# Designing a minibinder for guanylate kinase

The target was guanylate kinase from *Trichodesmium erythraeum*.

Target sequence: MQTGKLIVLTGPSGVGKGTLLSCLLHRHPGLAFSVSVTTRSPRPGEVEGKSYFFVDHDQFREMIESEELLEWAEYAGNFYGTPRVPVIENIEQGRSMILEIELQGARQIQRTFPDALRIFILPPSMAELEERLWGRGQDSEEAITKRLQRATEELEAATEFDIQLVNDSIEDTLQNLDKILFHFRE

Starting binder sequence: REPDYDGYLQEIREIAYPYAEAGATMGVLMLYVWNFAEDNGLDFTEDEMDEFEARASAMFIAFQEEVARQ

Backbone model:
């Protein structure tokens, strides 16, 4: 029986994670996304179990303590996390899943799901990332400097990941991912 | 003195729509909202961020419904 893979995508803002994601789904239409758990109240049009799994703060804390989350983080005053059971069920049924998450969540996955394929997306160069950040033209020098420092710190974490994917080599990396996906089906 | 939510969402729409076509969930799509606010130095109050996210949520739901009809 072949199991699926949990694929984790991380990388600095603006680096092209969306292009990789679009290409992966085109080549592998059986890939799925995880539905997150959140403490935020539902907004109009959001559907329980489809948009998010909505819980209160006490329930979220209990999920953390019971190890029911693969990773979690706080965004804009609310908590968000990846529920373990739906991910494991898909993987055991042979369906691979994608998590696009920030660096700290990806580090949690290293402990909570060590068999995940963790991919760090790199810019073609630091110079090109820097040029993109300055090219917006609307930000103060202080704001851009902080974003460059943050991006530099995130790029230093790239070696913690299984694959470092450079944006300019998307096709070559997609070909390598195809080989990896076949090999993990030992 | 309300933030220019519509202007910000127009920029996010162009980035986020291809991900919605690829089947990205609300959680993935909302990352672009948070990254946009951080990258552009938007110092929103808690209420302003909640309003920005609510408008983005509505936009993303419309994307997902459009994709499902194809």
């Amino acid at each position: 029986m072949q199991t699926g893979k949990l694929i984790v995508l991380t990388g600095p803002s603006g680096v092209g994670k969306g292009t990789l994601l679009s290409c992966l789904l085109h080549r592998h239409p059986g890939l799925a996304f995880s539905v997150s758990v959140t403490t935020r109240s539902p907004r109009p049009g959001e559907v329980e179990g489809k948009s998010y799994f909505f819980v209160d703060h006490d329930q979220f804390r209990e999920m953390i303590e019971s190890e029911e989350l693969l990773e979690w983080a706080e965004y804009a005053g609310n908590f968000y996390g990846t529920p373990r059971v739906p991910v494991i069920e898909n993987i055991e049924q042979g369906r691979s899943m994608i998590l696009e998450i920030e660096l700290q969540g990806a580090r949690q996955i290293q402990r909570t799901f060590p068999d995940a394929l963790r991919i760090f997306i790199l810019p073609p160069s630091m110079a090109e990332l820097e040029e993109r950040l300055w090219g917006r033209g609307q930000d103060s020098e202080e704001a851009i400097t902080k974003r460059l420092q943050r991006a530099t710190e995130e790029l230093e974490a790239a070696t913690e990941f299984d694959i470092q994917l450079v944006n300019d080599s998307i096709e070559d990396t997609l070909q390598n991912l195809d080989k990896i996906l076949f090999h993990f089906r030992e | 003195r309300e933030p220019d939510y519509d202007g910000y969402l127009q920029e996010i729409r162009e980035i986020a729509y291809p991900y919605a076509e690829a089947g990205a969930t609300m959680g993935v799509l909302m990352l672009y909202v948070w990254n946009f606010a951080e990258d552009n130095g938007l110092d929103f109050t808690e209420d302003e961020m909640d309003e920005f996210e609510a408008r983005a949520s509505a936009m993303f739901i419309a994307f997902q419904e459009e994709v499902a009809r194809q």

All structures and outcomes here were computed by comparing predicted complexes, and none was measured.

## Round 1

The binder bearing alanine 22 to histidine and glutamate 53 to lysine was predicted to engage the target far less tightly than the template, the best design so far. No reliable pose emerged. Binder Ala22, in helix 1, had rested on target Leu25, and Glu53, in helix 3, had paired with target Arg43. Reversing that charge plausibly turned attraction into repulsion, though histidine may also have contributed.

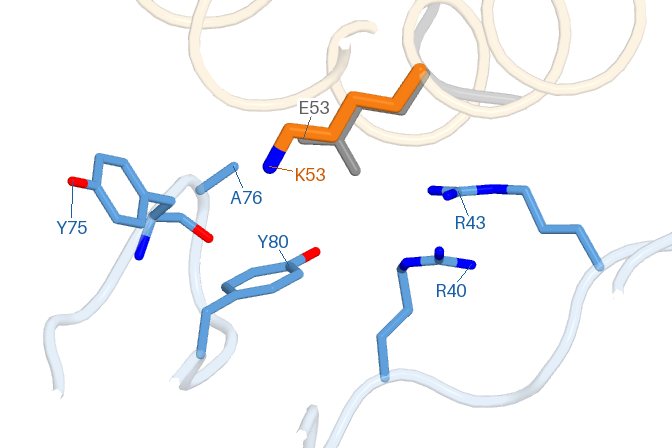
Glutamate 53 to lysine, laid onto the earlier pose near target Arg40, Arg43 and Tyr80, with the old side chain gray, the new one orange and target residues blue. Only one of the repeated predictions is pictured each time, with dashes for its possible hydrogen bonds; the description keeps to bonds found in a majority of the models.

## Round 2

In the model, alanine 22 to leucine, alanine 24 to glutamate, methionine 30 to isoleucine and asparagine 35 to glycine rendered the binder less sticky. Its placement became uncertain. The binder's alanines had touched target Leu25 and Phe33, a greasy surface probably ill suited to glutamate. Glycine may also have destabilized helix 2.

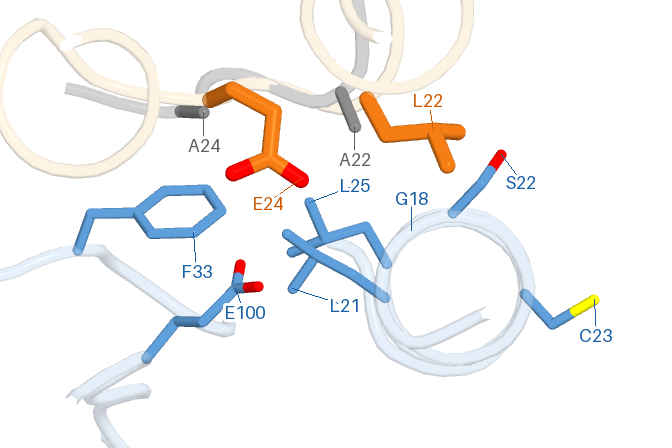
Alanine 22 to leucine and alanine 24 to glutamate, laid onto the earlier pose near target Leu25 and Phe33.

## Round 3

The prediction was that glutamate 11 to aspartate, glycine 23 to methionine, valine 28 to arginine and leucine 31 to tyrosine greatly weakened binding. Again, no pose was trustworthy. In helix 2, binder Val28 had lain against target Phe33 and Leu31 against target Glu100. Burying arginine in valine's place could be costly, but no change was tested alone.

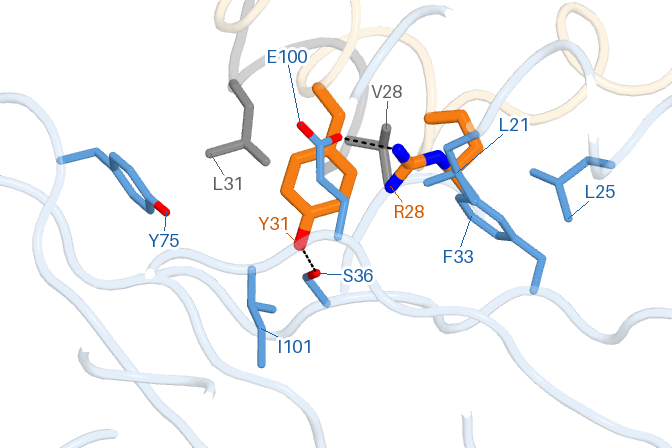
Valine 28 to arginine and leucine 31 to tyrosine, with target Phe33, Tyr75 and Glu100.

## Round 4

With tryptophan 34 to phenylalanine and glutamate 46 to aspartate, predicted affinity increased greatly, and this variant became the template. Binder Phe34, in helix 2, kept tryptophan's contacts with target Tyr75 and Tyr80, while neither acid at position 46 touched the target consistently. Elsewhere, binder Glu11 gained a salt bridge to target Arg136, and Glu21 a hydrogen bond to target His26. Perhaps the smaller ring let the binder settle better, although the two changes were not separated.

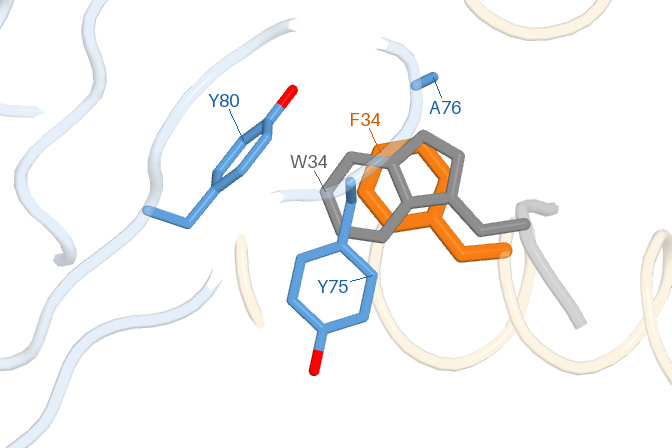
Tryptophan 34 to phenylalanine beside target Tyr75, Ala76 and Tyr80.

## Round 5

Isoleucine 15 to threonine, leucine 31 to serine, phenylalanine 34 to alanine and asparagine 35 to aspartate left the predicted hold about as it was, so the template stayed. The smaller binder residues at 31 and 34 gave up packing against target Tyr75. Binder Asp35 paired with target Lys17, though it also approached the like charge of Glu100. Gains and losses may have cancelled.

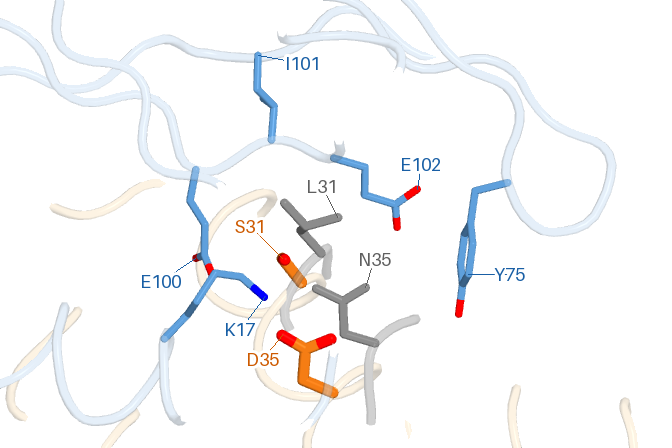
Asparagine 35 to aspartate and leucine 31 to serine, with target Lys17, Tyr75 and Glu100.

## Round 6

The binder bearing alanine 24 to asparagine and aspartate 50 to glutamate was predicted to engage far less tightly than the template, and could not be placed reliably. Binder Ala24, in a loop, had touched target Phe33, and Asp50, in helix 3, had paired with target Arg43. As in round 2, a larger polar residue at 24 accompanied a loss, though lengthening the acid could also have mattered.

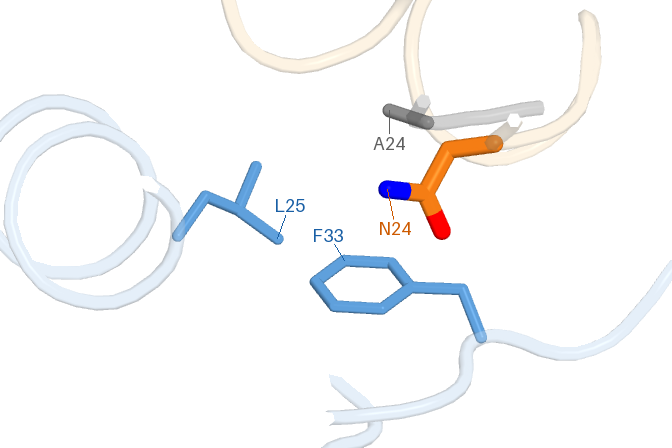
Alanine 24 to asparagine near target Leu25 and Phe33.

## Round 7

In the model, glutamate 11 to arginine and asparagine 40 to histidine made the binder less sticky. Both original binder residues had held target Arg136, by a salt bridge and a hydrogen bond respectively. Arg11 now only grazed target Gln138, and His40 lay against target Asp139. Releasing Arg136 was the likely cost.

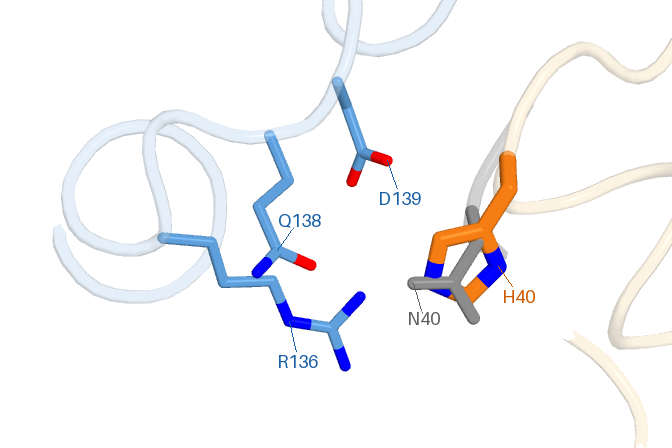
Asparagine 40 to histidine, with target Arg136, Gln138 and Asp139.

## Round 8

The prediction was that leucine 29 to threonine, leucine 31 to arginine, phenylalanine 36 to tryptophan and glutamate 38 to aspartate strengthened binding, and all four entered the template. Binder Arg31 kept leucine's packing on target Tyr75, hydrogen-bonded to it, and formed salt bridges with target Glu71 and Glu102. A long, positive side chain suited this acidic pocket, making it the likeliest contributor, though unproven. Binder Asp38 kept the pairing with target Arg150 but lost Arg147, while Thr29 and Trp36 made no lasting contact.

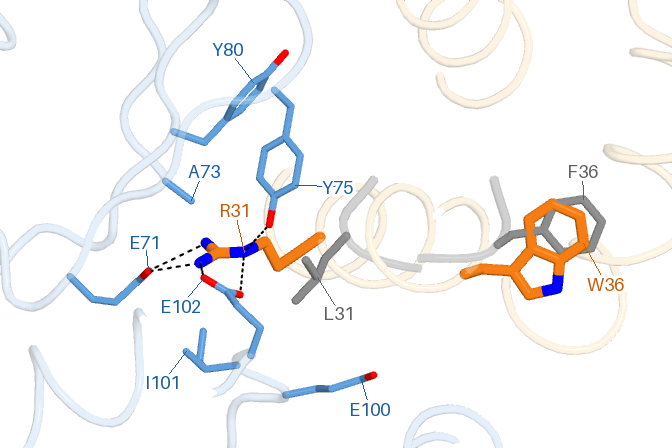
Leucine 31 to arginine and phenylalanine 36 to tryptophan, with target Glu71, Tyr75 and Glu102.

## Round 9

With glutamate 14 to proline and aspartate 47 to glutamate, predicted affinity roughly matched that of the template, which was retained. Neither binder position touched the target consistently, before or after. Proline often disrupts helices, but helix 1 apparently tolerated it here.

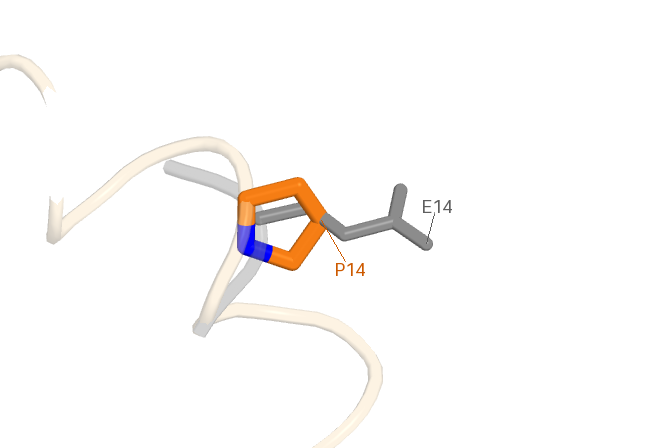
Glutamate 14 to proline, with no target residue close enough to draw.

## Round 10

Alanine 22 to phenylalanine, aspartate 46 to tyrosine and alanine 54 to glutamine left the predicted hold looser. Binder Phe22 reached beyond target Leu25 to His26 and Pro29, while Tyr46 and Gln54 kept their predecessors' partners, target Ala76 and Arg43. However, binder Ile15 came off target Gly18 and Thr19, and Glu21 lost its bond to target His26. The added bulk may have nudged helix 1 aside.

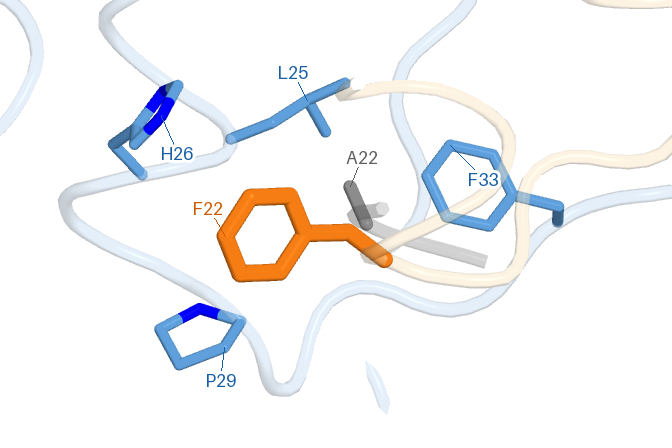
Alanine 22 to phenylalanine, with target Leu25, His26, Pro29 and Phe33.

## Round 11

The binder bearing methionine 26 to lysine and isoleucine 61 to asparagine was predicted to engage about as tightly as the template, and was not kept. Binder Lys26 still touched target Tyr52 and paired with target Glu46, but sat near the positive Arg40. Binder Asn61 gave up isoleucine's packing on target Gly45. These costs may have offset the new salt bridge.

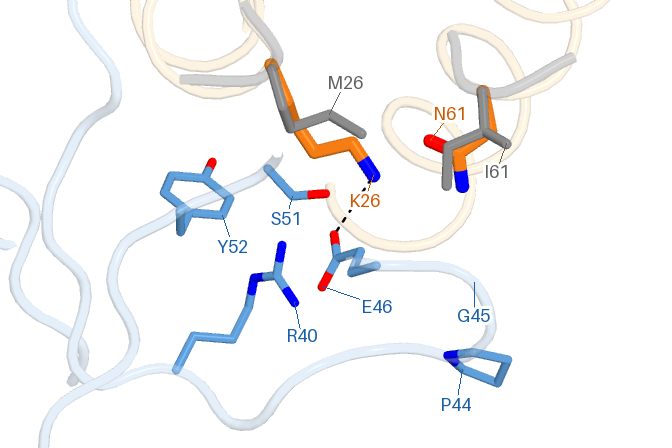
Methionine 26 to lysine and isoleucine 61 to asparagine, with target Arg40, Gly45, Glu46 and Tyr52.

## Round 12

In the model, threonine 25 to arginine and phenylalanine 34 to histidine rendered the binder much less sticky. The pose shifted. Binder Thr25, in the loop, had hydrogen-bonded to the backbone of target Ser34 and nestled against Val35, whereas arginine merely brushed target Ala32 and Phe33. Binder His34 kept target Tyr75 but lost Tyr80. Since alanine at 34 was tolerated in round 5, albeit with other changes, losing threonine seemed the likelier cause.

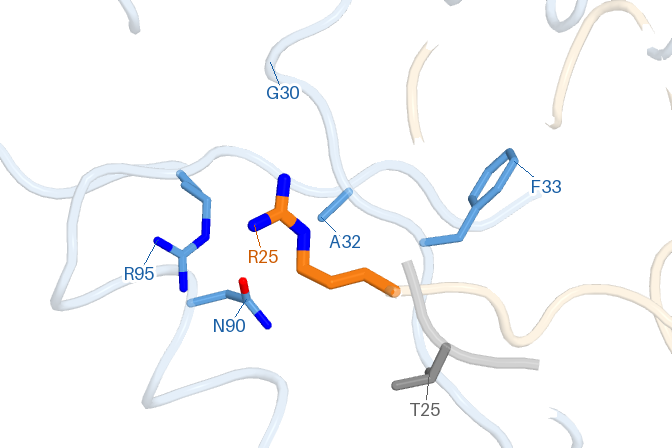
Threonine 25 to arginine near target Ala32 and Phe33, with the old binder laid onto the new pose.

## Round 13

The prediction was that isoleucine 15 to aspartate, proline 18 to valine, glutamate 21 to glutamine and threonine 29 to aspartate weakened binding. Binder Asp15 traded packing along the target's Gly18 helix for a hydrogen bond to Ser22, and Asp29 bonded to target Ser36. Binder Val18 made only glancing contact, and Gln21 let go of target His26. The pose moved and binder Thr25 lost its backbone bond, which perhaps outweighed the new polar contacts.

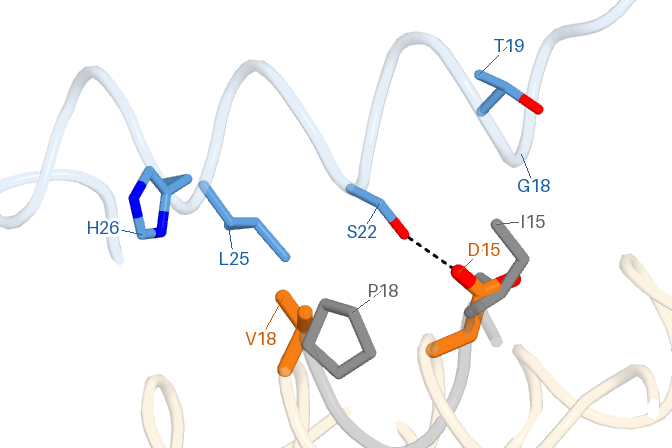
Isoleucine 15 to aspartate and proline 18 to valine, with target Gly18, Thr19, Ser22 and Leu25.

## Round 14

With isoleucine 15 to alanine, proline 18 to alanine, glutamate 21 to lysine and aspartate 46 to tyrosine, predicted affinity was about level, and the template stood. Both new alanines just skimmed target Ser22, binder Lys21 lost the bond to target His26, and Tyr46 stayed on target Ala76. These helix 1 contacts therefore looked dispensable, although binder Asn35 gained a possibly compensating bond to target Glu100.

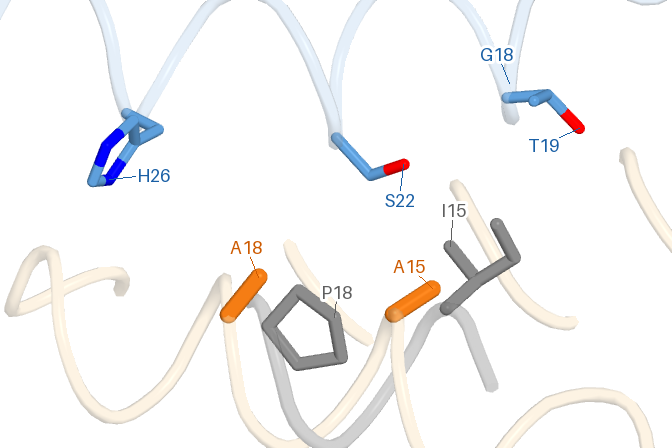
Isoleucine 15 to alanine and proline 18 to alanine, with target Gly18, Thr19, Ser22 and His26.

## Round 15

Alanine 16 to leucine, proline 18 to threonine and serine 57 to threonine left the predicted hold tighter, and all three were carried forward. In helix 3, binder Thr57 packed against target Arg43 and Glu46, which serine had only grazed, so its extra methyl group may have filled a gap. Binder Leu16 and Thr18 made little or no contact, but could have steadied helix 1. Binder Asn35 also gained a bond to target Glu100.

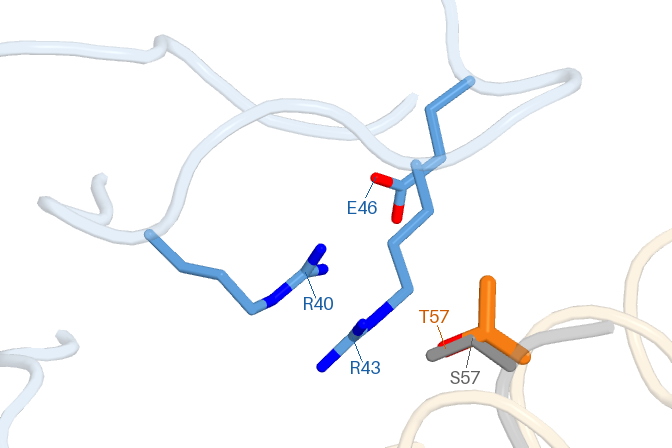
Serine 57 to threonine, with target Arg40, Arg43 and Glu46.

## Round 16

The binder bearing methionine 26 to phenylalanine and glutamate 53 to proline was predicted to engage far less tightly than the template. Binder Phe26 kept methionine's contacts with target Ser51 and Tyr52 and added Glu46. Pro53, however, lost glutamate's salt bridges to target Arg40 and Arg43 and its hydrogen bond to Tyr80, and may have distorted helix 3. Together with round 1, this suggested that the acid mattered.

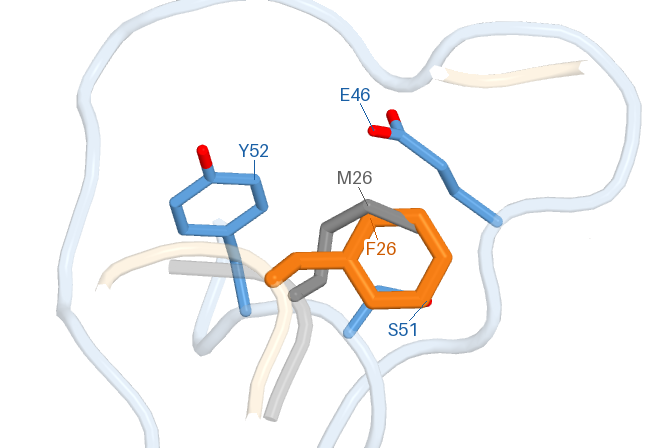
Methionine 26 to phenylalanine, with target Glu46, Ser51 and Tyr52.

## What the predictions favored

The best design was the round 15 template, which combined the changes of rounds 4, 8 and 15. Its interface was modelled with confidence, and it was predicted to bind far more tightly than the start.

Final binder sequence: REPDYDGYLQEIREILYTYAEAGATMGVTMRYVFNWADDNGLDFTDDEMDEFEARATAMFIAFQEEVARQ

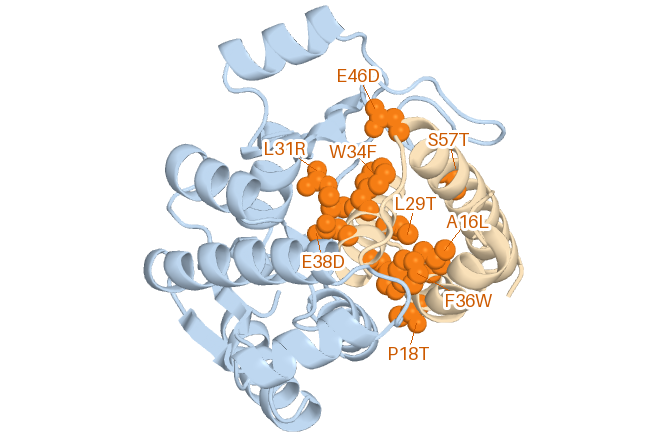
The final complex, with the target pale blue, the binder pale orange and side chains differing from the start as orange spheres.

Because changes always came in groups, preferences at single positions remained inferences. The predictions favored binder acids facing the target's arginines: Asp50 and Glu53 at Arg43, Glu53 also at Arg40, Asp38 at Arg150, and Glu11, supported by Asn40, at Arg136. The target's acidic pocket at Glu71 and Glu102 suited arginine at binder position 31.

Packing favored modest side chains: binder Ala22, Ala24 and Val28 around target Leu25 and Phe33, Thr25 bonded to the target's Ser34 backbone, Phe34 against target Tyr75 and Tyr80, and Thr57 against target Arg43 and Glu46. The changes to avoid, on these predictions, were added bulk or charge at binder positions 22, 24, 25 and 28, and removal of the side chains that held target Arg43 and Arg136.